Target, a putative Rickettsia 17 kDa surface antigen from Rhodospirillales (possibly one domain of it): MDAADNAGLQGALRQVAAKPVDEVVGWANPDSGKRGAVKILRDGYDSDNRPCREFHSVVILDKLYQHATGFLCRQPDGAWEVADLREFPLFRRPD

Starting binder, a 64-residue minibinder: PSIFDLDKLSEEDREKYEKFMKENKAKFFKLLEEKGPDDEEEEIVAILNVFTAMYKEFLKLLKQ

Folding the sequences together gives this model.
Amino acid sequence: MDAADNAGLQGALRQVAAKPVDEVVGWANPDSGKRGAVKILRDGYDSDNRPCREFHSVVILDKLYQHATGFLCRQPDGAWEVADLREFPLFRRPD
Amino acid sequence: PSIFDLDKLSEEDREKYEKFMKENKAKFFKLLEEKGPDDEEEEIVAILNVFTAMYKEFLKLLKQ
Repeated sequence: MDAADNAGLQGALRQVAAKPVDEVVGWANPDSGKRGAVKILRDGYDSDNRPCREFHSVVILDKLYQHATGFLCRQPDGAWEVADLREFPLFRRPD
Repeated sequence: PSIFDLDKLSEEDREKYEKFMKENKAKFFKLLEEKGPDDEEEEIVAILNVFTAMYKEFLKLLKQ
């Protein structure tokens, strides 16, 4: 992920944090050819009683798909912070 | 103390999920084909939704 890819993802995460569960927000970087999407799966709390939202993310580059999981947790200042991000091995779409 | 915690996966459970996804790669692509996106905009949504469905399936198996 280059800097523009990361900016696209972060922008999508800021948008999706305010959206209902299962509503998808997409992003794209035409320079890298990468596209992504995120959505919220579940709401809950972390061990410090901060509200958190579990999200899933996918990034596509041509035939390669990368899935990731993570949480958006509400900070004391009211902002959402990404926590516990996990990226999983790429899937390659068969021809 | 926390009243409710998110069911965060432990490091061990994440490794199990990774193995589950690797072992079920063919199922992922079969489910994706059955969803049949009609255009590029729907393709990425379908991909995300199939990943999510398999994650939920894994969580059910983990509770067994």

The site is mostly a face of target strands, with hydrophobic residues (A37, L41, V58, I60), rings (H56, Y65, H67, F71, F88) and charges (R35, K39, E54, R86). Target loops add V24, D84 and the stretch from P89 to P94. The binder meets it with an N-terminal loop and two helices. The binding outcomes here come from a structure prediction model, as do the structures, and none is measured. Each variant is made from the working design, the best so far, and compared with it.

Of the two, the starting design and the F29D+I47W variant, the better predicted binder is the starting design. In helix 1, F29 lies against target Y65 and F91 through P94, whereas D29 keeps only P94 and a hydrogen bond to Y65. In helix 2, W47 adds target R93, but binder F28 loses target Y65 and F91. Lost aromatic packing is a plausible cost.

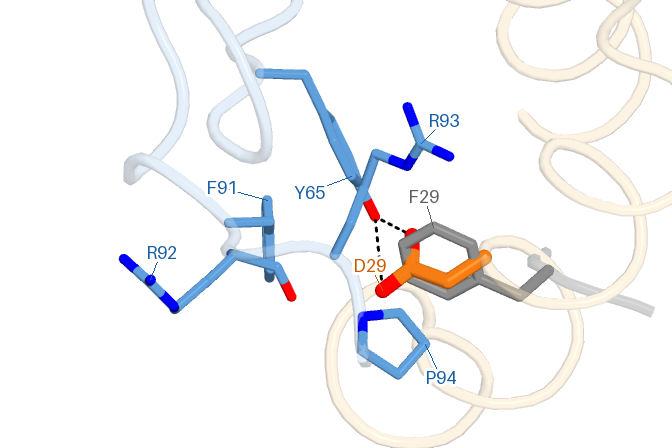
F29D beside target Y65, F91, R92, R93 and P94, with the old side chain gray, the new one orange and target residues blue. Throughout, dashed lines are the polar contacts of just the one model drawn; some don't hold up in repeat predictions, and the text doesn't count them.

K22S+L48K is evaluated for binding, and the prediction is strongly unfavorable. The variant cannot be placed reliably on the target, so its contacts are unknown. K22 in helix 1 touches only target P89, while L48 in helix 2 nestles among target V24, A37 to K39 and H56 to V58. Burying a lysine there, beside target K39, is the likelier problem.

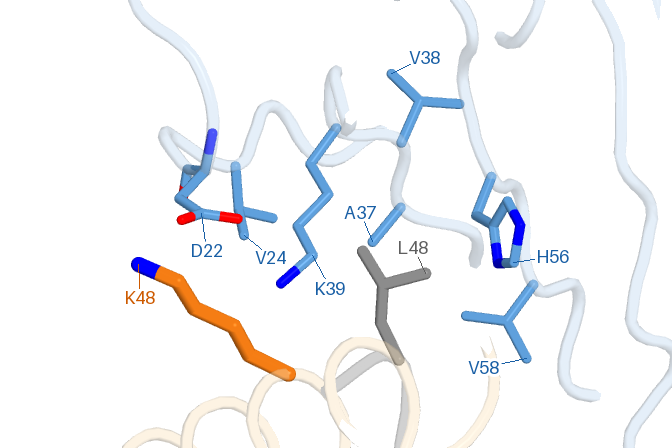
L48K, with the variant laid onto the earlier pose, near target V24, A37, K39, H56 and V58.

F29H+L32E may leave the binder less potent than the working design, by prediction. H29 retains only target P94. Further along helix 1, E32 hydrogen bonds to target Y65, which L32 only grazes. The new polar contact apparently does not make up for the phenylalanine's broad coverage.

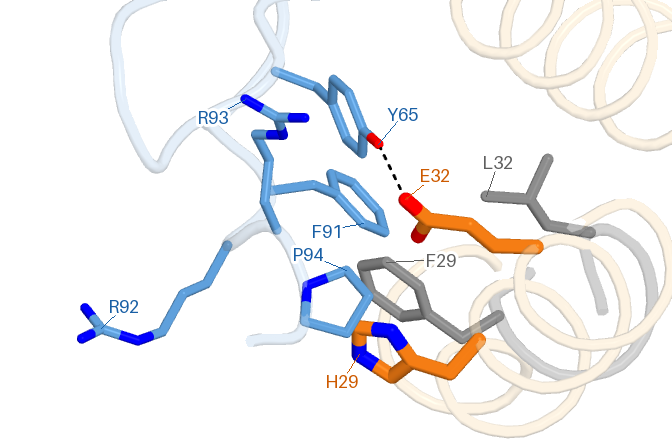
F29H+L32E with target Y65, F91, R92, R93 and P94.

Think of N49D+F51Y as a predicted upgrade to binding. Both sit in helix 2. D49 turns a hydrogen bond with target K39 into a salt bridge, and Y51 keeps the phenylalanine's place against target V58, Y65, H67 and F91. Charge pairing with the ring preserved is a reasonable explanation, though neither substitution is tested alone. This becomes the working design.

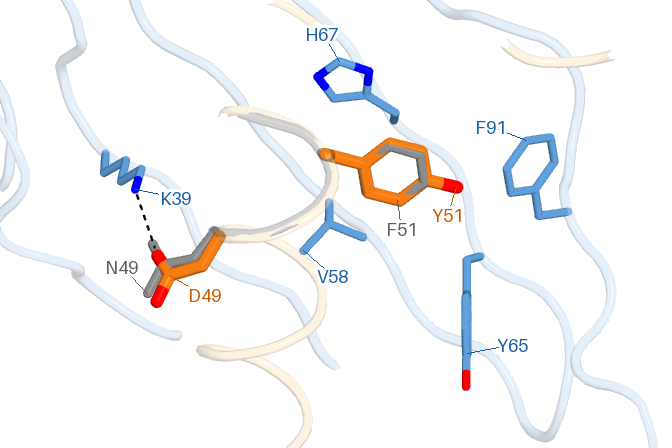
N49D+F51Y with target K39, V58, Y65, H67 and F91.

Between the working design and F28Y+E43H, the prediction favors the working design. Y28 slips off target Y65 and F91, and H43 in helix 2 gives up the salt bridge to target R93. Binder F29 also loses target R93 and P94, so this whole edge seems to loosen.

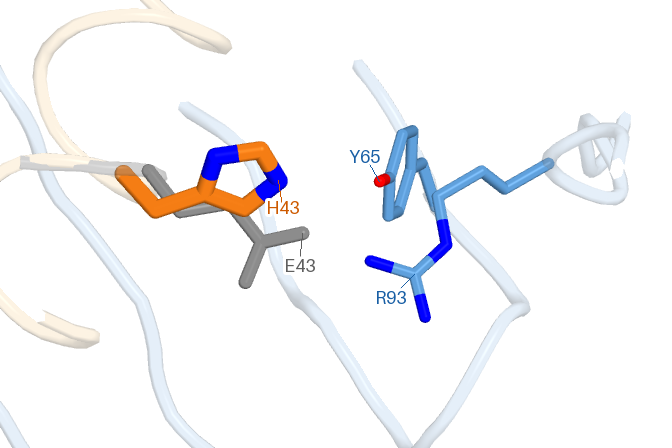
E43H with target Y65 and R93.

For R14N+K56E, the computed call is favorable. R14 in helix 1 holds a positive charge close to target R86, and N14 keeps the contact without the repulsion. In helix 2, E56 lets go of target L41, which K56 touches. Both changes make the binder more negative, which may suit a site with several basic residues. The pair is carried forward.

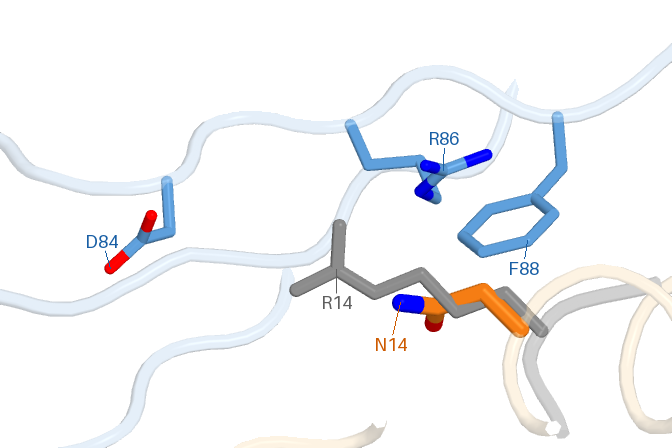
R14N with target D84, R86 and F88.

K8L+L32R is predicted to render the binder far less potent. Loop residue K8 rests on target F71 and forms a salt bridge with target D84, and L8 does neither. R32 finds no lasting partner, while binder M21 and F28 lose target F91 and Y65, respectively. The cost may come from both regions.

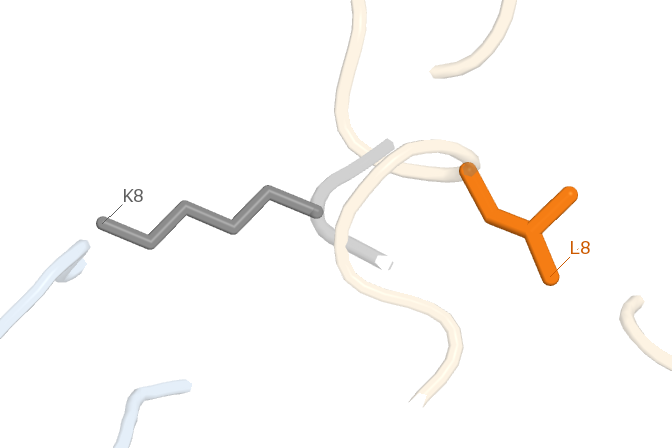
K8L, with the old binder laid onto the new pose and no target residue close enough to draw.

Y17R+V45T amounts to a large predicted downgrade. Y17 in helix 1 lies against target H67 and F88 and hydrogen bonds to H67. R17 exchanges H67 for a hydrogen bond to target T69 and brings positive charge near target R86, probably a poor trade. In helix 2, T45 only brushes target V24, against which valine sits snugly.

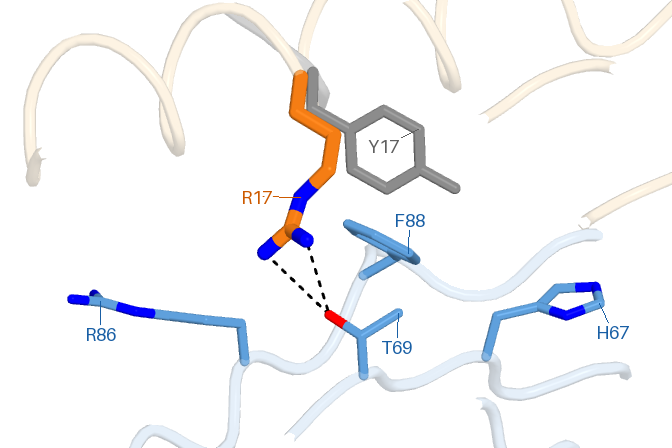
Y17R with target H67, T69, R86 and F88.

Of the working design and M21Y+V45I, the better modelled binder is the working design. In helix 1, Y21 extends beyond target F91 to F88 and P89, hydrogen bonding to the P89 backbone, and I45 keeps target V24. These local contacts do not explain the loss. Binder K8 does leave target F71 and D84, which may outweigh them.

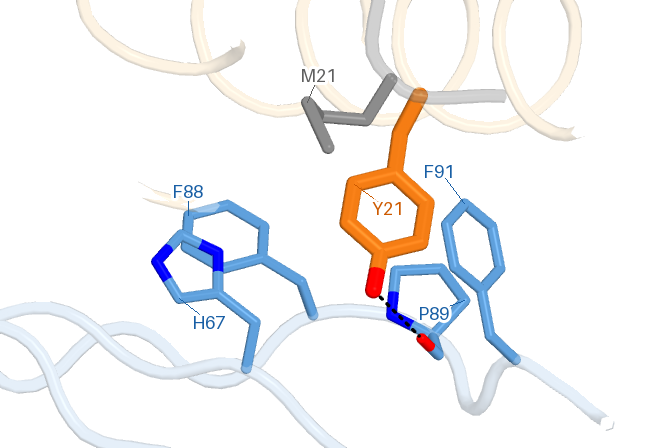
M21Y with target H67, F88, P89 and F91.

On evaluation, E11R+Y17P is predicted to be strongly unfavorable. R11 forfeits the salt bridge from helix 1 to target R86. P17 keeps target F88 but loses H67, and proline, lacking a backbone NH, tends to disrupt a helix. Binder K8 again comes away from target F71 and D84.

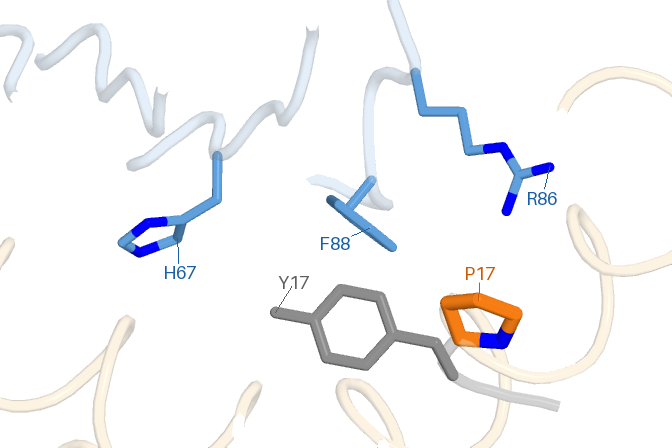
Y17P with target H67, R86 and F88.

L32H+I47L is expected to make the binder much less potent. H32 skims target Y65 as leucine does, and L47 keeps the isoleucine's partners, target V58, I60 and Y65, so direct contacts explain little. However, binder M21, F28 and F29 lose target F91, Y65 and R93, respectively. The new shapes may disturb how helix 1 sits.

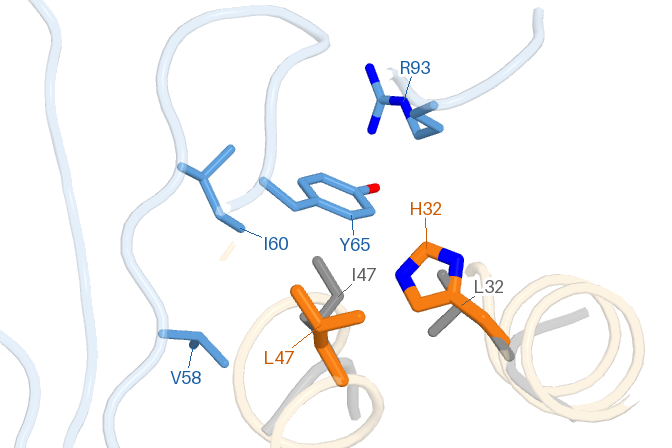
L32H+I47L with target V58, I60, Y65 and R93.

Think of Y17L+Y51L as a steep downgrade in predicted binding. L17 holds target F88 but loses H67 and its hydrogen bond. L51 holds target V58 and H67 but no longer reaches Y65 or F91. Hydrophobicity alone seems insufficient for this aromatic patch, although the two losses cannot be separated.

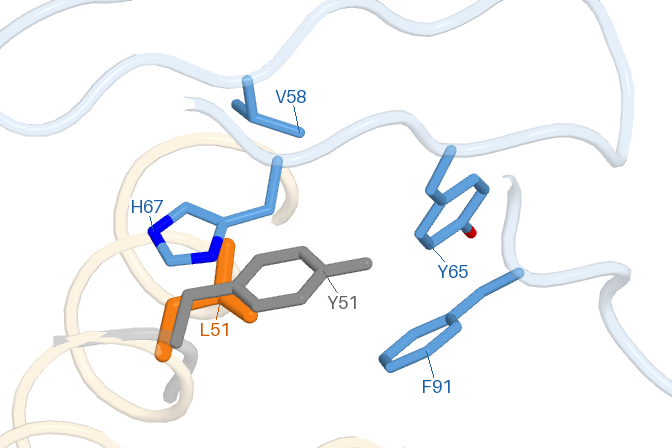
Y51L with target V58, Y65, H67 and F91.

Between the working design and Y51N+Y55S, the working design is by far the better predicted binder. N51 retains only target H67. Y55, also in helix 2, covers target L41, E54 and H56 and hydrogen bonds to E54, while S55 hardly reaches the surface. The binder shifts and its K8 loses target F71 and D84, suggesting that small polar residues cannot seat this helix.

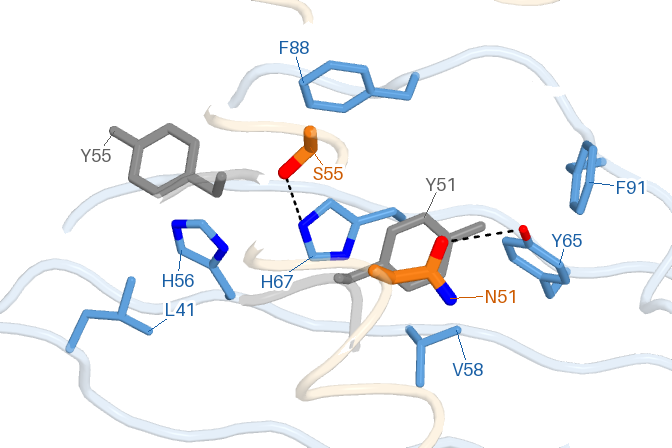
Y51N+Y55S with target L41, H56, V58, Y65, H67, F88 and F91.

For L6F+E43L, the predicted effect on binding is neutral. In the loop, F6 keeps target R42, G44 and F71 and spreads onto D43, Y45 and C52 to E54. L43 drops the salt bridges to target R35 and R93, while binder E40 picks one up with target R35. Gain and loss may cancel, or both may be small. The working design stays.

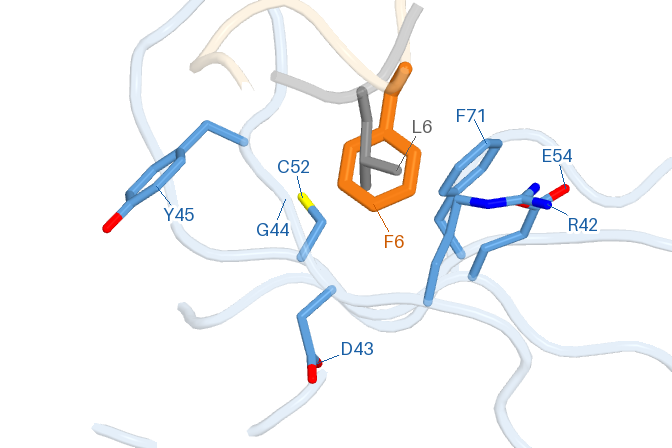
L6F with target R42, D43, G44, Y45, C52, E54 and F71.

D5M+I44T may render the binder more potent, according to the prediction. Loop residue M5 makes only glancing contacts, with target Y45, as D5 does, and with target D46, S47 and N49. In helix 2, T44 keeps target A37 and I60, adds G36 and hydrogen bonds to R35. Threonine's methyl and hydroxyl plausibly suit this partly polar spot, though M5 may contribute. Both join the working design.

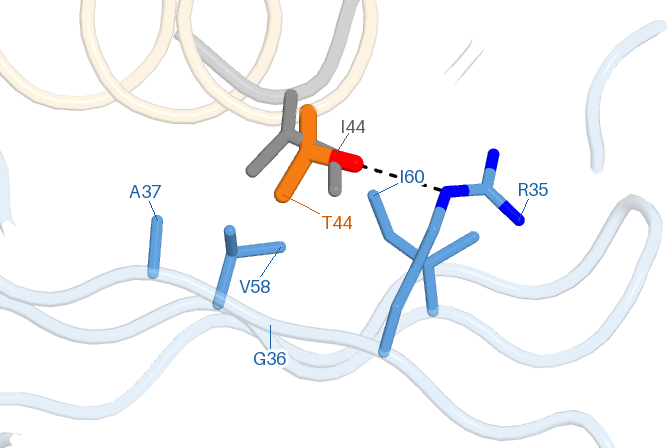
I44T with target R35, G36, A37, V58 and I60.

F4K+N14Q counts as a predicted downgrade. The loop's backbone hydrogen bond from F4 to target Y45 is absent with K4. The longer Q14 gains a hydrogen bond to target R86 but loses the asparagine's contact with target F88. Either loss could be responsible.

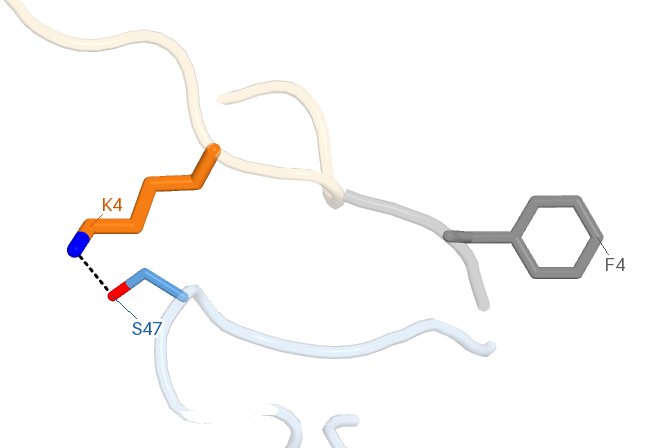
F4K, with the old binder laid onto the new pose, near target S47.

Of the working design and F4K+D7K, neither is predicted to bind better. This time K4 keeps the backbone bond to target Y45, and loop position 7 merely trades a faint touch on target R42 for one on F71. Lysine thus seems tolerable at position 4, which casts suspicion on N14Q in the previous variant. Neither substitution is kept.

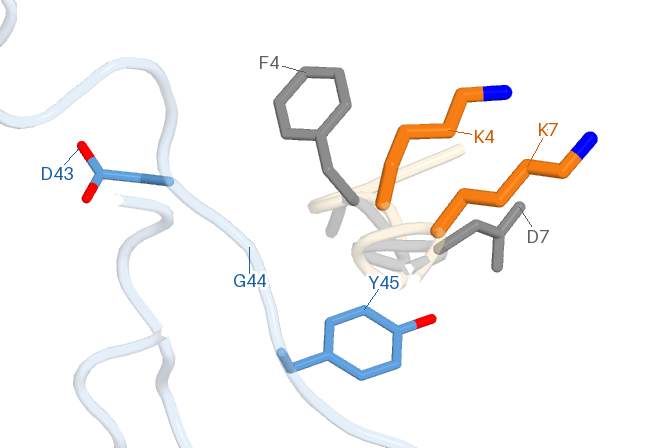
F4K+D7K with target D43, G44 and Y45.

S10T+N14Q is evaluated, and the computed call is unfavorable. Loop residue S10 has no stable partner, and T10 only grazes target R86. Q14 again hydrogen bonds to target R86, this time keeping F88, while binder E18 loses its salt bridge to target R86. Both variants with Q14 fall behind, suggesting that the shorter asparagine fits better.

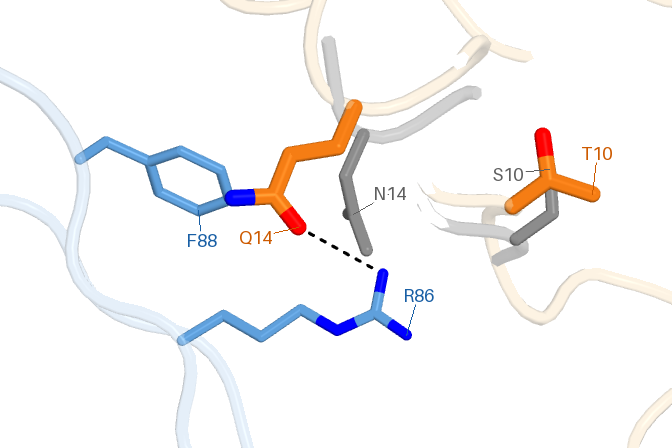
S10T+N14Q with target R86 and F88.

The best design overall carries D5M+R14N+I44T+N49D+F51Y+K56E. It is predicted to bind far better than the start, with a confidently modelled interface.

Final sequence: PSIFMLDKLSEEDNEKYEKFMKENKAKFFKLLEEKGPDDEEEETVAILDVYTAMYEEFLKLLKQ

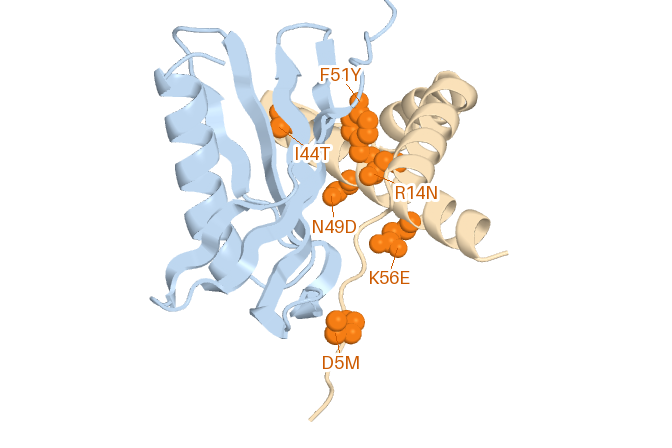
The final complex, with the target pale blue, the binder pale orange and side chains that differ from the start as orange spheres.

Because every substitution comes paired with another, the preferences at single positions are inferences. The predictions favor a hydrophobic center on helix 2, with binder L48 against the target strands around A37 and V58, and I47 beside target I60. They favor aromatic rings around it: binder Y17 at target H67 and F88, Y51 at target V58, Y65, H67 and F91, Y55 at target L41 and H56, and F28 and F29 at target Y65 and F91.

At the rim, the predictions favor matched polar partners: binder D49 for target K39, a small hydroxyl-bearing T44 for target R35, K8 for target D84, and a short, neutral N14 with acidic E11 and E18 near target R86. The loop's backbone pairing with target Y45 appears to tolerate side-chain changes at positions 4 to 7.

The predictions disfavor a charge at binder position 48, positive residues near target R86, proline within helix 1, and smaller or non-aromatic replacements for the rings. Every variant that changes binder L32 also fares worse, despite its slight contact with the target. Added contacts do not ensure better predicted binding, particularly when established ones are lost elsewhere.